# A nanobody interface on a STAS/SEC14 domain-containing protein

The nanobody (VHH) covered a surface made of strands, an adjoining loop and one face of a helix on its target, a STAS/SEC14 domain-containing protein from Gammaproteobacteria. All structures and binding effects described here were predicted by computation, and none was measured in the laboratory.

Target sequence: MTDFIAHGKFSVTPYGEVLLCEIQGAWNKEGSELLIEELKSLVQGFAGKKWARVMDMQSWELSTPDAISLMTDFSAWEDQHGCVLRCYIGLNPIQQQLLEMKYQHSHKPQHFSHTDTALTYAKQFLQRL

Starting nanobody: AVQLQASGGGFVQPGGSLRLSCAASGFTNSSFALGWFRQAPGKEREFVSYIHWGTGKTYYADSVKGRFTISRDNSKNTVYLQMNSLRAEDTATYYCAKFRWVGSYLGEGDADYWGQGTQVTVSS

Backbone model:
């Protein structure tokens, strides 16, 4: 079997302990592994502080089933390493319902229309802990 | 504003080495990639290499694998391209570029900032 080349483009911007993830295009498992590697590296710099992930999905096209599963499995690691909030921008109502089913045993995903609103919400959420 | 300053080009004999530098400034604390393209006279600009700033992961065009090494120095906000075993085919203007995205398939259209070119000439 031949490994697939990573697909999916991303940018991660830290605002303190809020990580803004902007994603673009079609994603496979190998692309999701690159994003996870980046997120784990940044989280180690938080030295055990609580943190939040904000996902800007506005330029996202689709993900393969195993890419979706990999990100869902990664959420368990996040919960064990201080993730207390996940915010999403750009998901339609069906996608929101599917995401909530995948996170039914974790922090309920929060949905927003605008990235700046999600960032403000996340910063205030962390301040109130 | 992002600024990219490329330097280090010159004349070298086949089999020789050069080290290019790209000093970057004005970028925010976001995940990004820096890299190199080259353009020979009468040819299309082609990808050479890029490095993801956060993790240090590197990517190379097949034509330069094993001969060129891209690296970074975070303290100087600088990316280097060490070019070894140079061939006449490596003669080109080399351009530093900053990408908005990280990914395995970054092309010329994914670059949002370009530096000045620096000339590399490989000749007997």
């Amino acid at each position: 079997m031949t490994d697939f080349i990573a697909h999916g483009k991303f940018s991660v911007t830290p605002y303190g302990e809020v990580l803004l993830c902007e994603i673009q295009g079609a994603w496979n498992k190998e692309g999701s592994e690159l994003l996870i590697e980046e997120l784990k590296s940044l989280v180690q710099g938080f030295a055990g502080k609580k943190w939040a992930r904000v996902m800007d999905m506005q330029s996202w096209e689709l993900s393969t089933p195993d890419a979706i599963s990999l990100m869902t499995d990664f959420s368990a690691w996040e919960d064990q390493h201080g993730c207390v909030l996940r915010c999403y921008i750009g998901l339609n109502p069906i996608q929101q319902q599917l995401l909530e089913m995948k996170y039914q045993h974790s922090h309920k995903p929060q949905h927003f229309s605008h990235t700046d609103t999600a960032l403000t919400y996340a910063k205030q959420f962390l301040q109130r802990l | 504003a992002v600024q990219l300053q490329a330097s280090g080009g010159g004349f070298v004999q086949p089999g020789g080495s050069l080290r290019l530098s790209c000093a970057a400034s004005g970028f925010t604390n976001s995940s990004f990639a820096l890299g190199w393209f080259r353009q020979a006279p009468g040819k299309e600009r082609e990808f050479v290499s890029y490095i993801h700033w956060g993790t240090g992961k590197t990517y190379y065009a097949d034509s330069v694998k094993g001969r060129f090494t891209i690296s970074r120095d975070n303290s100087k906000n600088t990316v280097y391209l060490q070019m070894n075993s140079l061939r006449a085919e490596d003669t080109a203007t080399y351009y530093c570029a900053k990408f908005r995205w990280v990914g395995s398939y970054l092309g010329e259209g994914d670059a949002d900032y370009w530096g000045q070119g620096t000339q590399v000439t490989v000749s007997s």

Residues are numbered sequentially along each chain, without an antibody numbering scheme. In the starting model, binder S31 in CDR1 and V102 in CDR3 formed backbone-to-backbone hydrogen bonds with target strand residues V12 and F10, respectively. Binder R100 and D110 formed salt bridges with target E22 and K9, while CDR2 lay against the helix. Each variant was made from, and compared with, the best design so far, called the parent.

## CDR3 and CDR2 across the strands, loop and helix

The first change, W101→E, replaced a CDR3 tryptophan that lay across target K9, F10, S11, E22 and Q24. For this variant, predicted binding to the target was lower, and the parent was retained. The glutamate could not be placed reliably. Losing the broad indole surface probably weakened packing, and a negative charge near target E22 may have added repulsion.

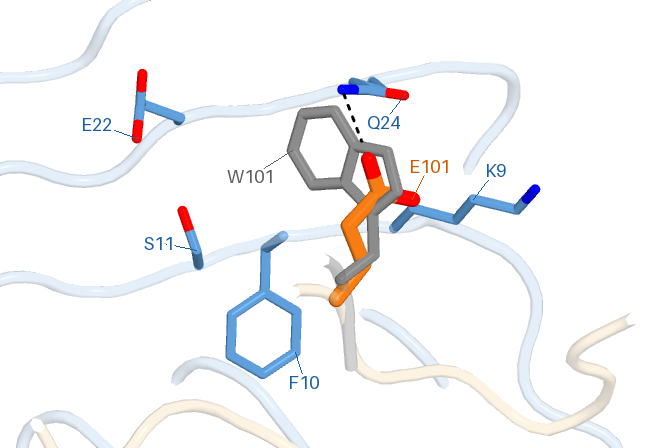
W101→E is shown with the old side chain in gray, the new one in orange and target K9, F10, S11, E22 and Q24 in blue. In every panel, a dashed line is a polar contact in that particular model; the description keeps to bonds found in a majority of the models.

S104→M lengthened a CDR3 serine that only grazed target loop residues I5 and A6. After this change, the computed affinity was about the same, and methionine was not adopted. It packed against both loop residues, but nonpolar contact at this edge of the site apparently added little.

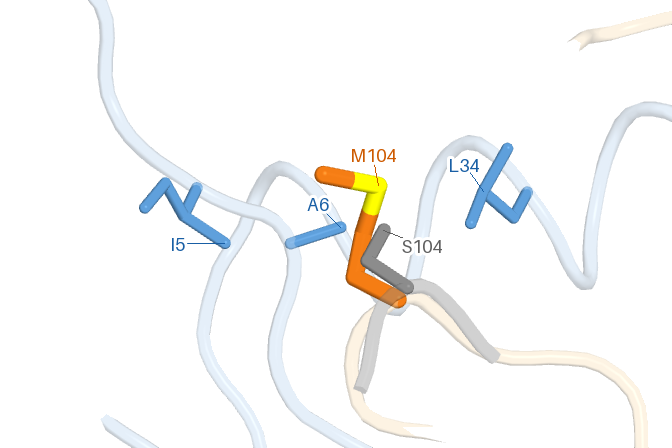
S104→M is shown with target I5, A6 and L34.

In CDR2, H52→Y replaced a histidine that hydrogen-bonded to E38 on the target helix. The change rendered the binder neither more nor less potent in predicted binding, so the parent stood. Tyrosine lost the bond and made only marginal contact with target L34, suggesting that the histidine's bond was dispensable.

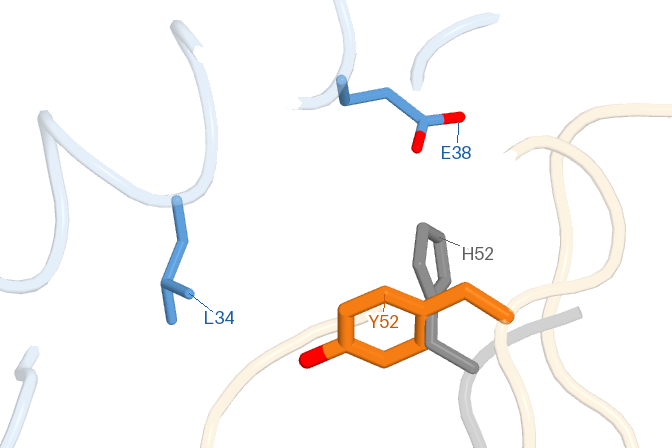
H52→Y is shown with target L34 and E38.

W101→Y put a smaller aromatic ring in place of the tryptophan spanning target K9, F10, S11, E22 and Q24. Introducing it produced no clear shift in modelled binding, and tryptophan stayed. Tyrosine still covered target F10, S11 and Q24, although binder Y105 and L106 lost their packing against target H7 and K9, respectively. A flat ring over the central part of this patch appeared to be sufficient.

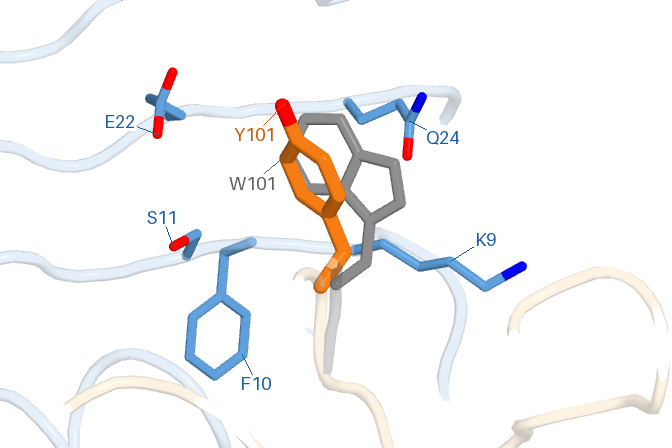
W101→Y is shown with target K9, F10, S11, E22 and Q24.

S104→N placed an amide where the binder's serine brushed target I5 and A6. In this variant, predicted recognition of the target was about equal to the parent's, and the change was dropped. Asparagine packed against target I5 and hydrogen-bonded to the A6 backbone, while binder H52 lost its bond to target E38. As with methionine, closer contact with the loop seemed to offer no net benefit.

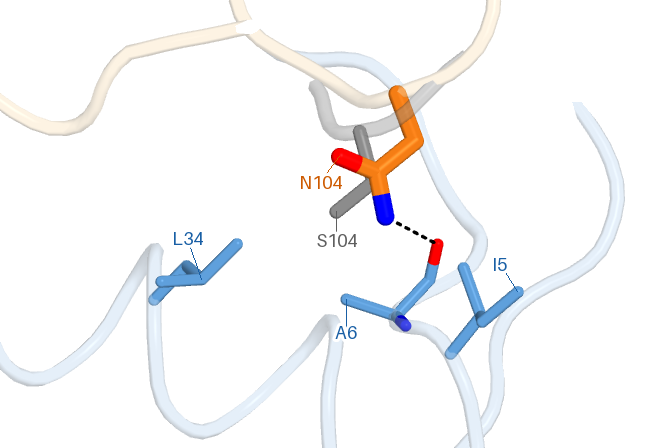
S104→N is shown with target I5, A6 and L34.

W101→D substituted a short acidic side chain for the indole resting on target K9, F10, S11, E22 and Q24. For this change, computed binding was lower, and tryptophan was again retained. The model left the aspartate's position uncertain. The result matched that for glutamate, consistent with a carboxylate being a poor substitute for an aromatic face near target E22.

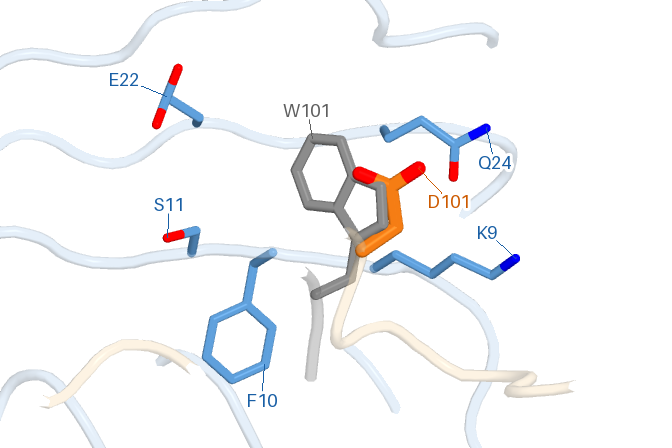
W101→D, laid onto the parent's pose, is shown with target K9, F10, S11, E22 and Q24.

## The helix face and its neighbouring strand

S30→T added a methyl group to a CDR1 serine that lightly touched target V12 and T13. After the change, predicted affinity was essentially the same, and serine was kept. Threonine formed a hydrogen bond with target E38, which may have done little more than replace bonds to water.

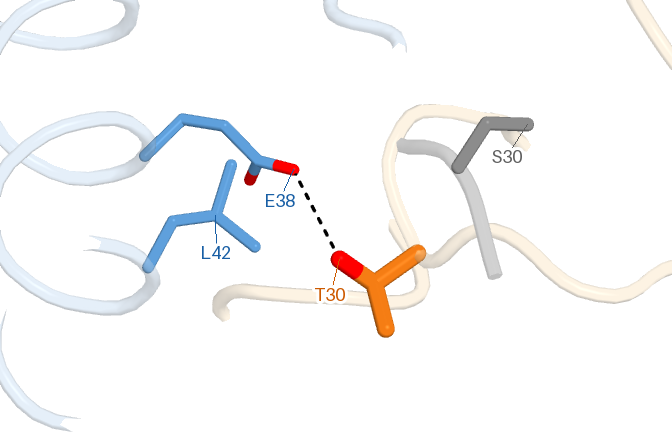
S30→T is shown with target E38 and L42, with the parent laid onto the variant's pose.

T55→Y enlarged a CDR2 threonine that rested against target E38. It left the binder about as potent as the parent in modelled binding and was not carried forward. The tyrosine had no dependable placement, so the contacts could not explain why it was tolerated.

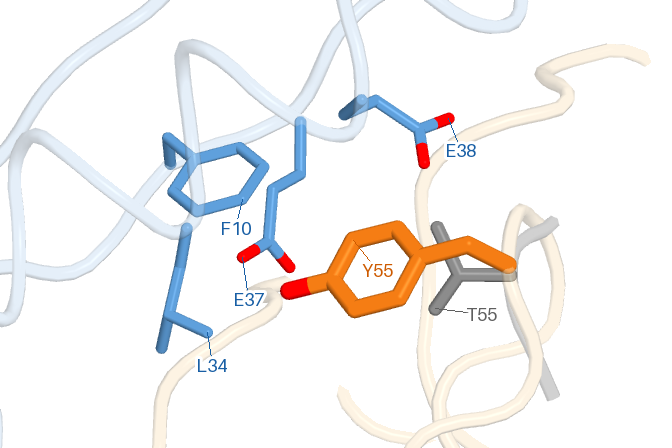
T55→Y is shown with target F10, L34, E37 and E38.

V102→Y altered the CDR3 valine that both packed against target F10 and hydrogen-bonded to its backbone. Introducing tyrosine gave no appreciable shift in predicted binding, and valine stayed. The ring's position was uncertain, leaving open whether either interaction with target F10 survived.

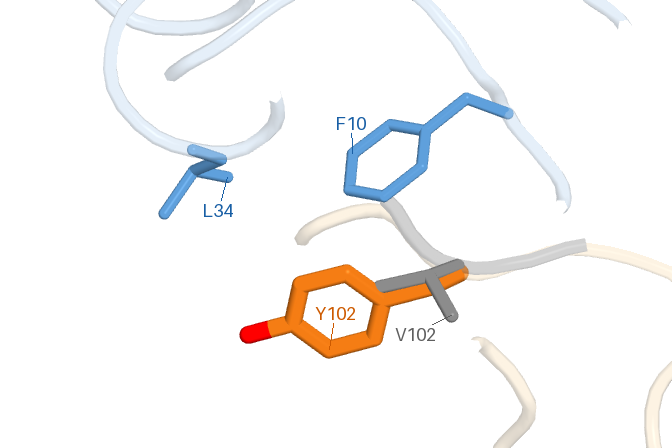
V102→Y is shown with target F10 and L34.

K57→R exchanged one basic residue for another in CDR2, where lysine lay against target L34. In this variant, predicted recognition of the target was greatly improved, and it became the parent. Arginine kept the contact with target L34 and added a salt bridge to target E37. Binder T55 also gained packing against that glutamate, while binder H52 lost its hydrogen bond to target E38. Because the charge was unchanged, the gain probably came from arginine's longer reach and its flat guanidinium group, which pairs well with a carboxylate.

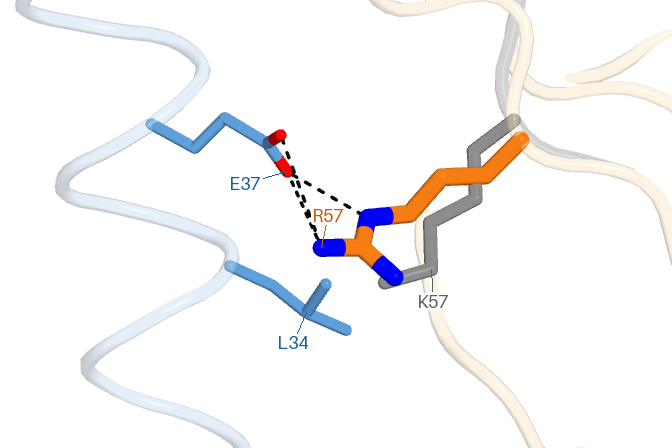
K57→R is shown with target L34 and E37.

On the R57 parent, S31→L replaced a CDR1 serine that packed against target S11 and V12, shared a backbone hydrogen bond with V12 and hydrogen-bonded to target E38. For this change, computed binding was far lower, and serine was retained. Leucine could not be positioned with confidence. Its side chain cannot form hydrogen bonds, and its bulk may have prevented the backbone from approaching the target strand closely.

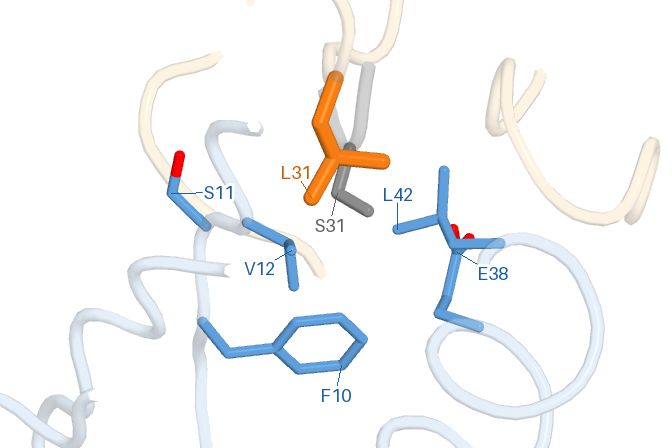
S31→L, laid onto the parent's pose, is shown with target F10, S11, V12, E38 and L42.

H52→F replaced the CDR2 histidine, which in this parent only skimmed target L34. After the change, modelled affinity was about the same, so histidine stayed. Phenylalanine packed more fully against target L34. Together with the earlier tyrosine variant, this suggested that the position accepted different rings without favoring any of them.

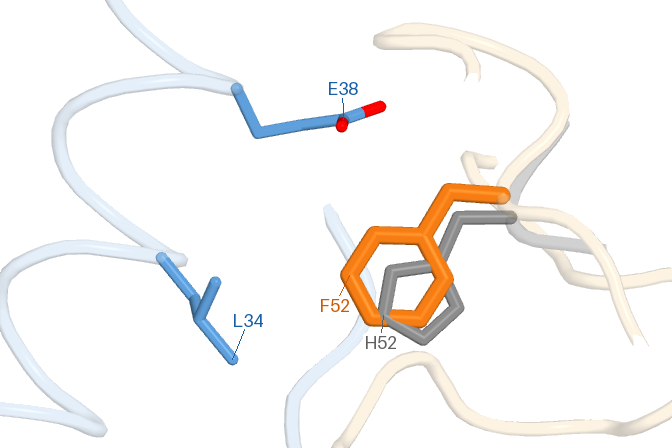
H52→F is shown with target L34 and E38.

V102→L extended the CDR3 valine that lay against target F10 and bonded to its backbone. The change rendered the binder more potent in predicted binding and was carried forward with R57. Leucine preserved both interactions and also packed against target E38. Its extra reach probably helped fill the space between strand and helix. Size alone seemed insufficient, since the larger, more rigid tyrosine had brought no gain on the earlier parent.

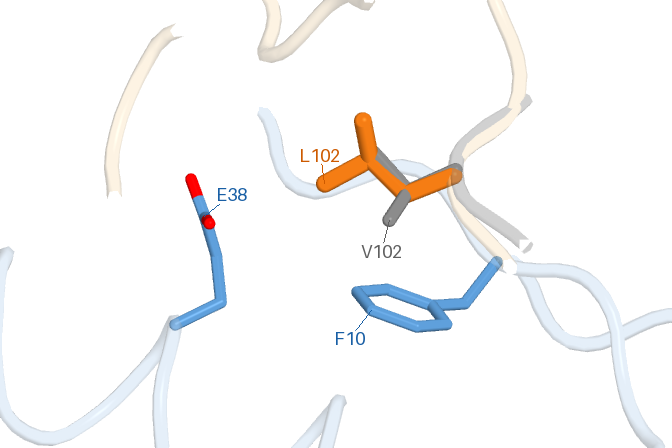
V102→L is shown with target F10 and E38.

G54→S added a side chain to a CDR2 glycine that made faint contact with target E38 and S41. Introducing serine brought an improvement in computed binding, and S54 joined R57 and L102 in the parent. The serine hydrogen-bonded to target E38. Two contacts seen in the starting design also returned: the hydrogen bond from binder S31 to target E38 and the packing of binder Y105 against target I5. The hydroxyl likely helped satisfy the glutamate, and replacing glycine may also have steadied CDR2.

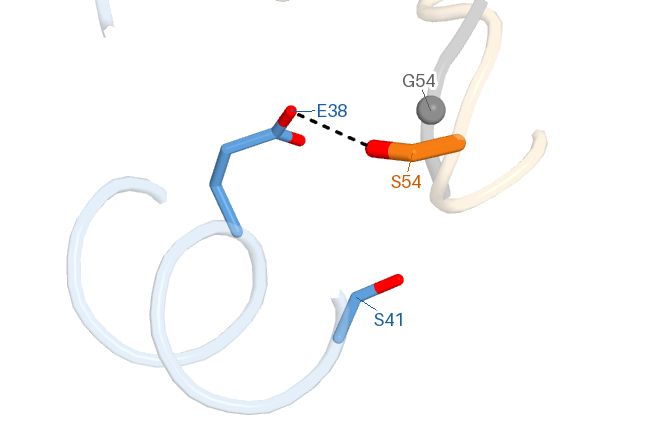
G54→S is shown with target E38 and S41.

## CDR1 and CDR3 along the strands

S30→N replaced a CDR1 serine that now packed against target T13. In this variant, predicted recognition was about equal to the parent's, and the change was not kept. Asparagine lost that packing and only grazed target E38, while binder S54 gained a backbone hydrogen bond to target S41. As with threonine, the result suggested that little depended on which small polar residue sat here.

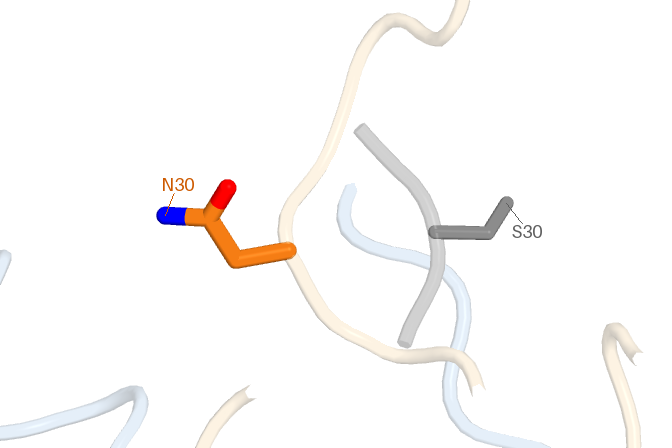
S30→N is shown with the parent laid onto the variant's pose and no target residue near enough to be drawn.

N29→S shortened a CDR1 asparagine that scarcely reached target P14. For this change, modelled binding held steady, and the parent stood. Serine's contact with target P14 was just as slight, as might be expected of a peripheral position. Binder S31 gained packing against target L42 and binder S54 gained a backbone hydrogen bond to target S41, without evident benefit.

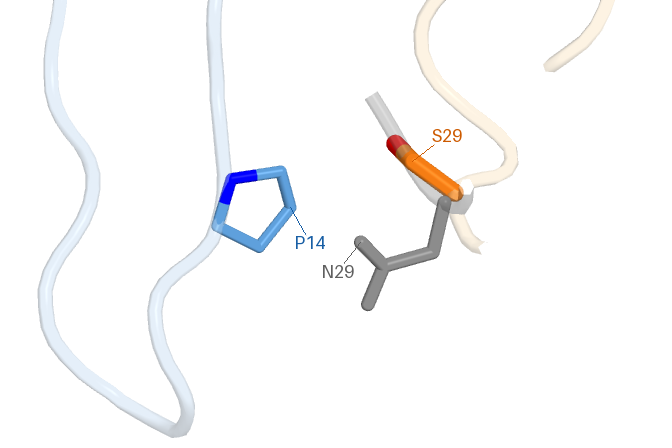
N29→S is shown with target P14.

W101→N put a small, neutral amide in place of the CDR3 tryptophan covering target K9, F10, S11, E22 and Q24. After this change, predicted affinity was far lower, and tryptophan was retained. Asparagine made only glancing contact with target K9, F10 and Q24. Binder R100 also lost its backbone hydrogen bond to target S11 and its salt bridge with target E22. Since asparagine is uncharged and tyrosine had been tolerated, loss of aromatic packing was the likeliest common cause of the declines at this position.

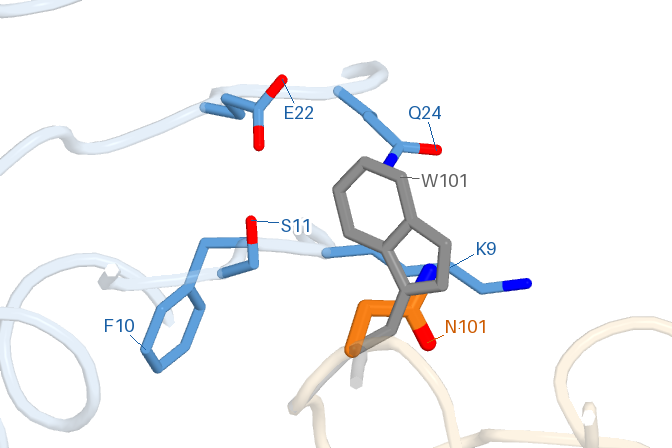
W101→N is shown with target K9, F10, S11, E22 and Q24.

## The interface as a whole

The best design combined K57→R, V102→L and G54→S. It was predicted to bind far better than the starting nanobody, and its interface was modelled with confidence.

Final nanobody: AVQLQASGGGFVQPGGSLRLSCAASGFTNSSFALGWFRQAPGKEREFVSYIHWSTGRTYYADSVKGRFTISRDNSKNTVYLQMNSLRAEDTATYYCAKFRWLGSYLGEGDADYWGQGTQVTVSS

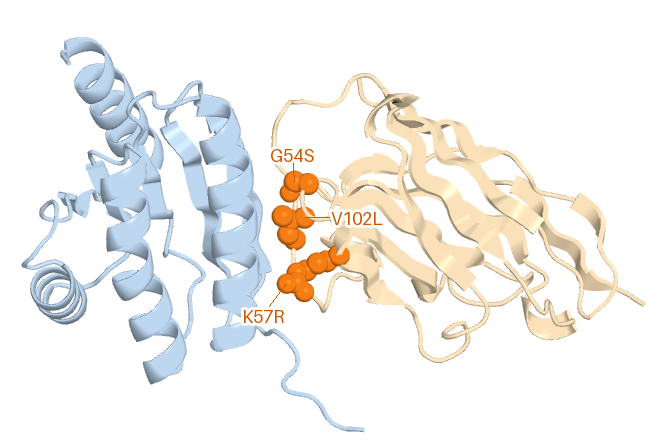
The whole final complex is shown with the target in pale blue, the binder in pale orange and the side chains that differ from the start as orange spheres.

On the target's strands, the predictions favored an aromatic residue at binder position 101, either tryptophan or tyrosine, and a small serine at position 31. Backbone hydrogen bonds to target F10 and V12 accompanied these contacts, as did salt bridges from binder R100 and D110 to target E22 and K9, although those two binder residues were never varied.

Every predicted gain involved new contact with the acidic pair on the target helix. The favored binder residues were arginine at 57 to pair with target E37, serine at 54 to hydrogen-bond to target E38, and leucine at 102 to span target F10 and E38. The changes tried at binder positions 29, 30, 52, 55 and 104 made little predicted difference, even when they added contacts. The predictions thus favored engaging the helix glutamates while avoiding acidic or small polar side chains at binder position 101 and a bulky nonpolar one such as leucine at position 31.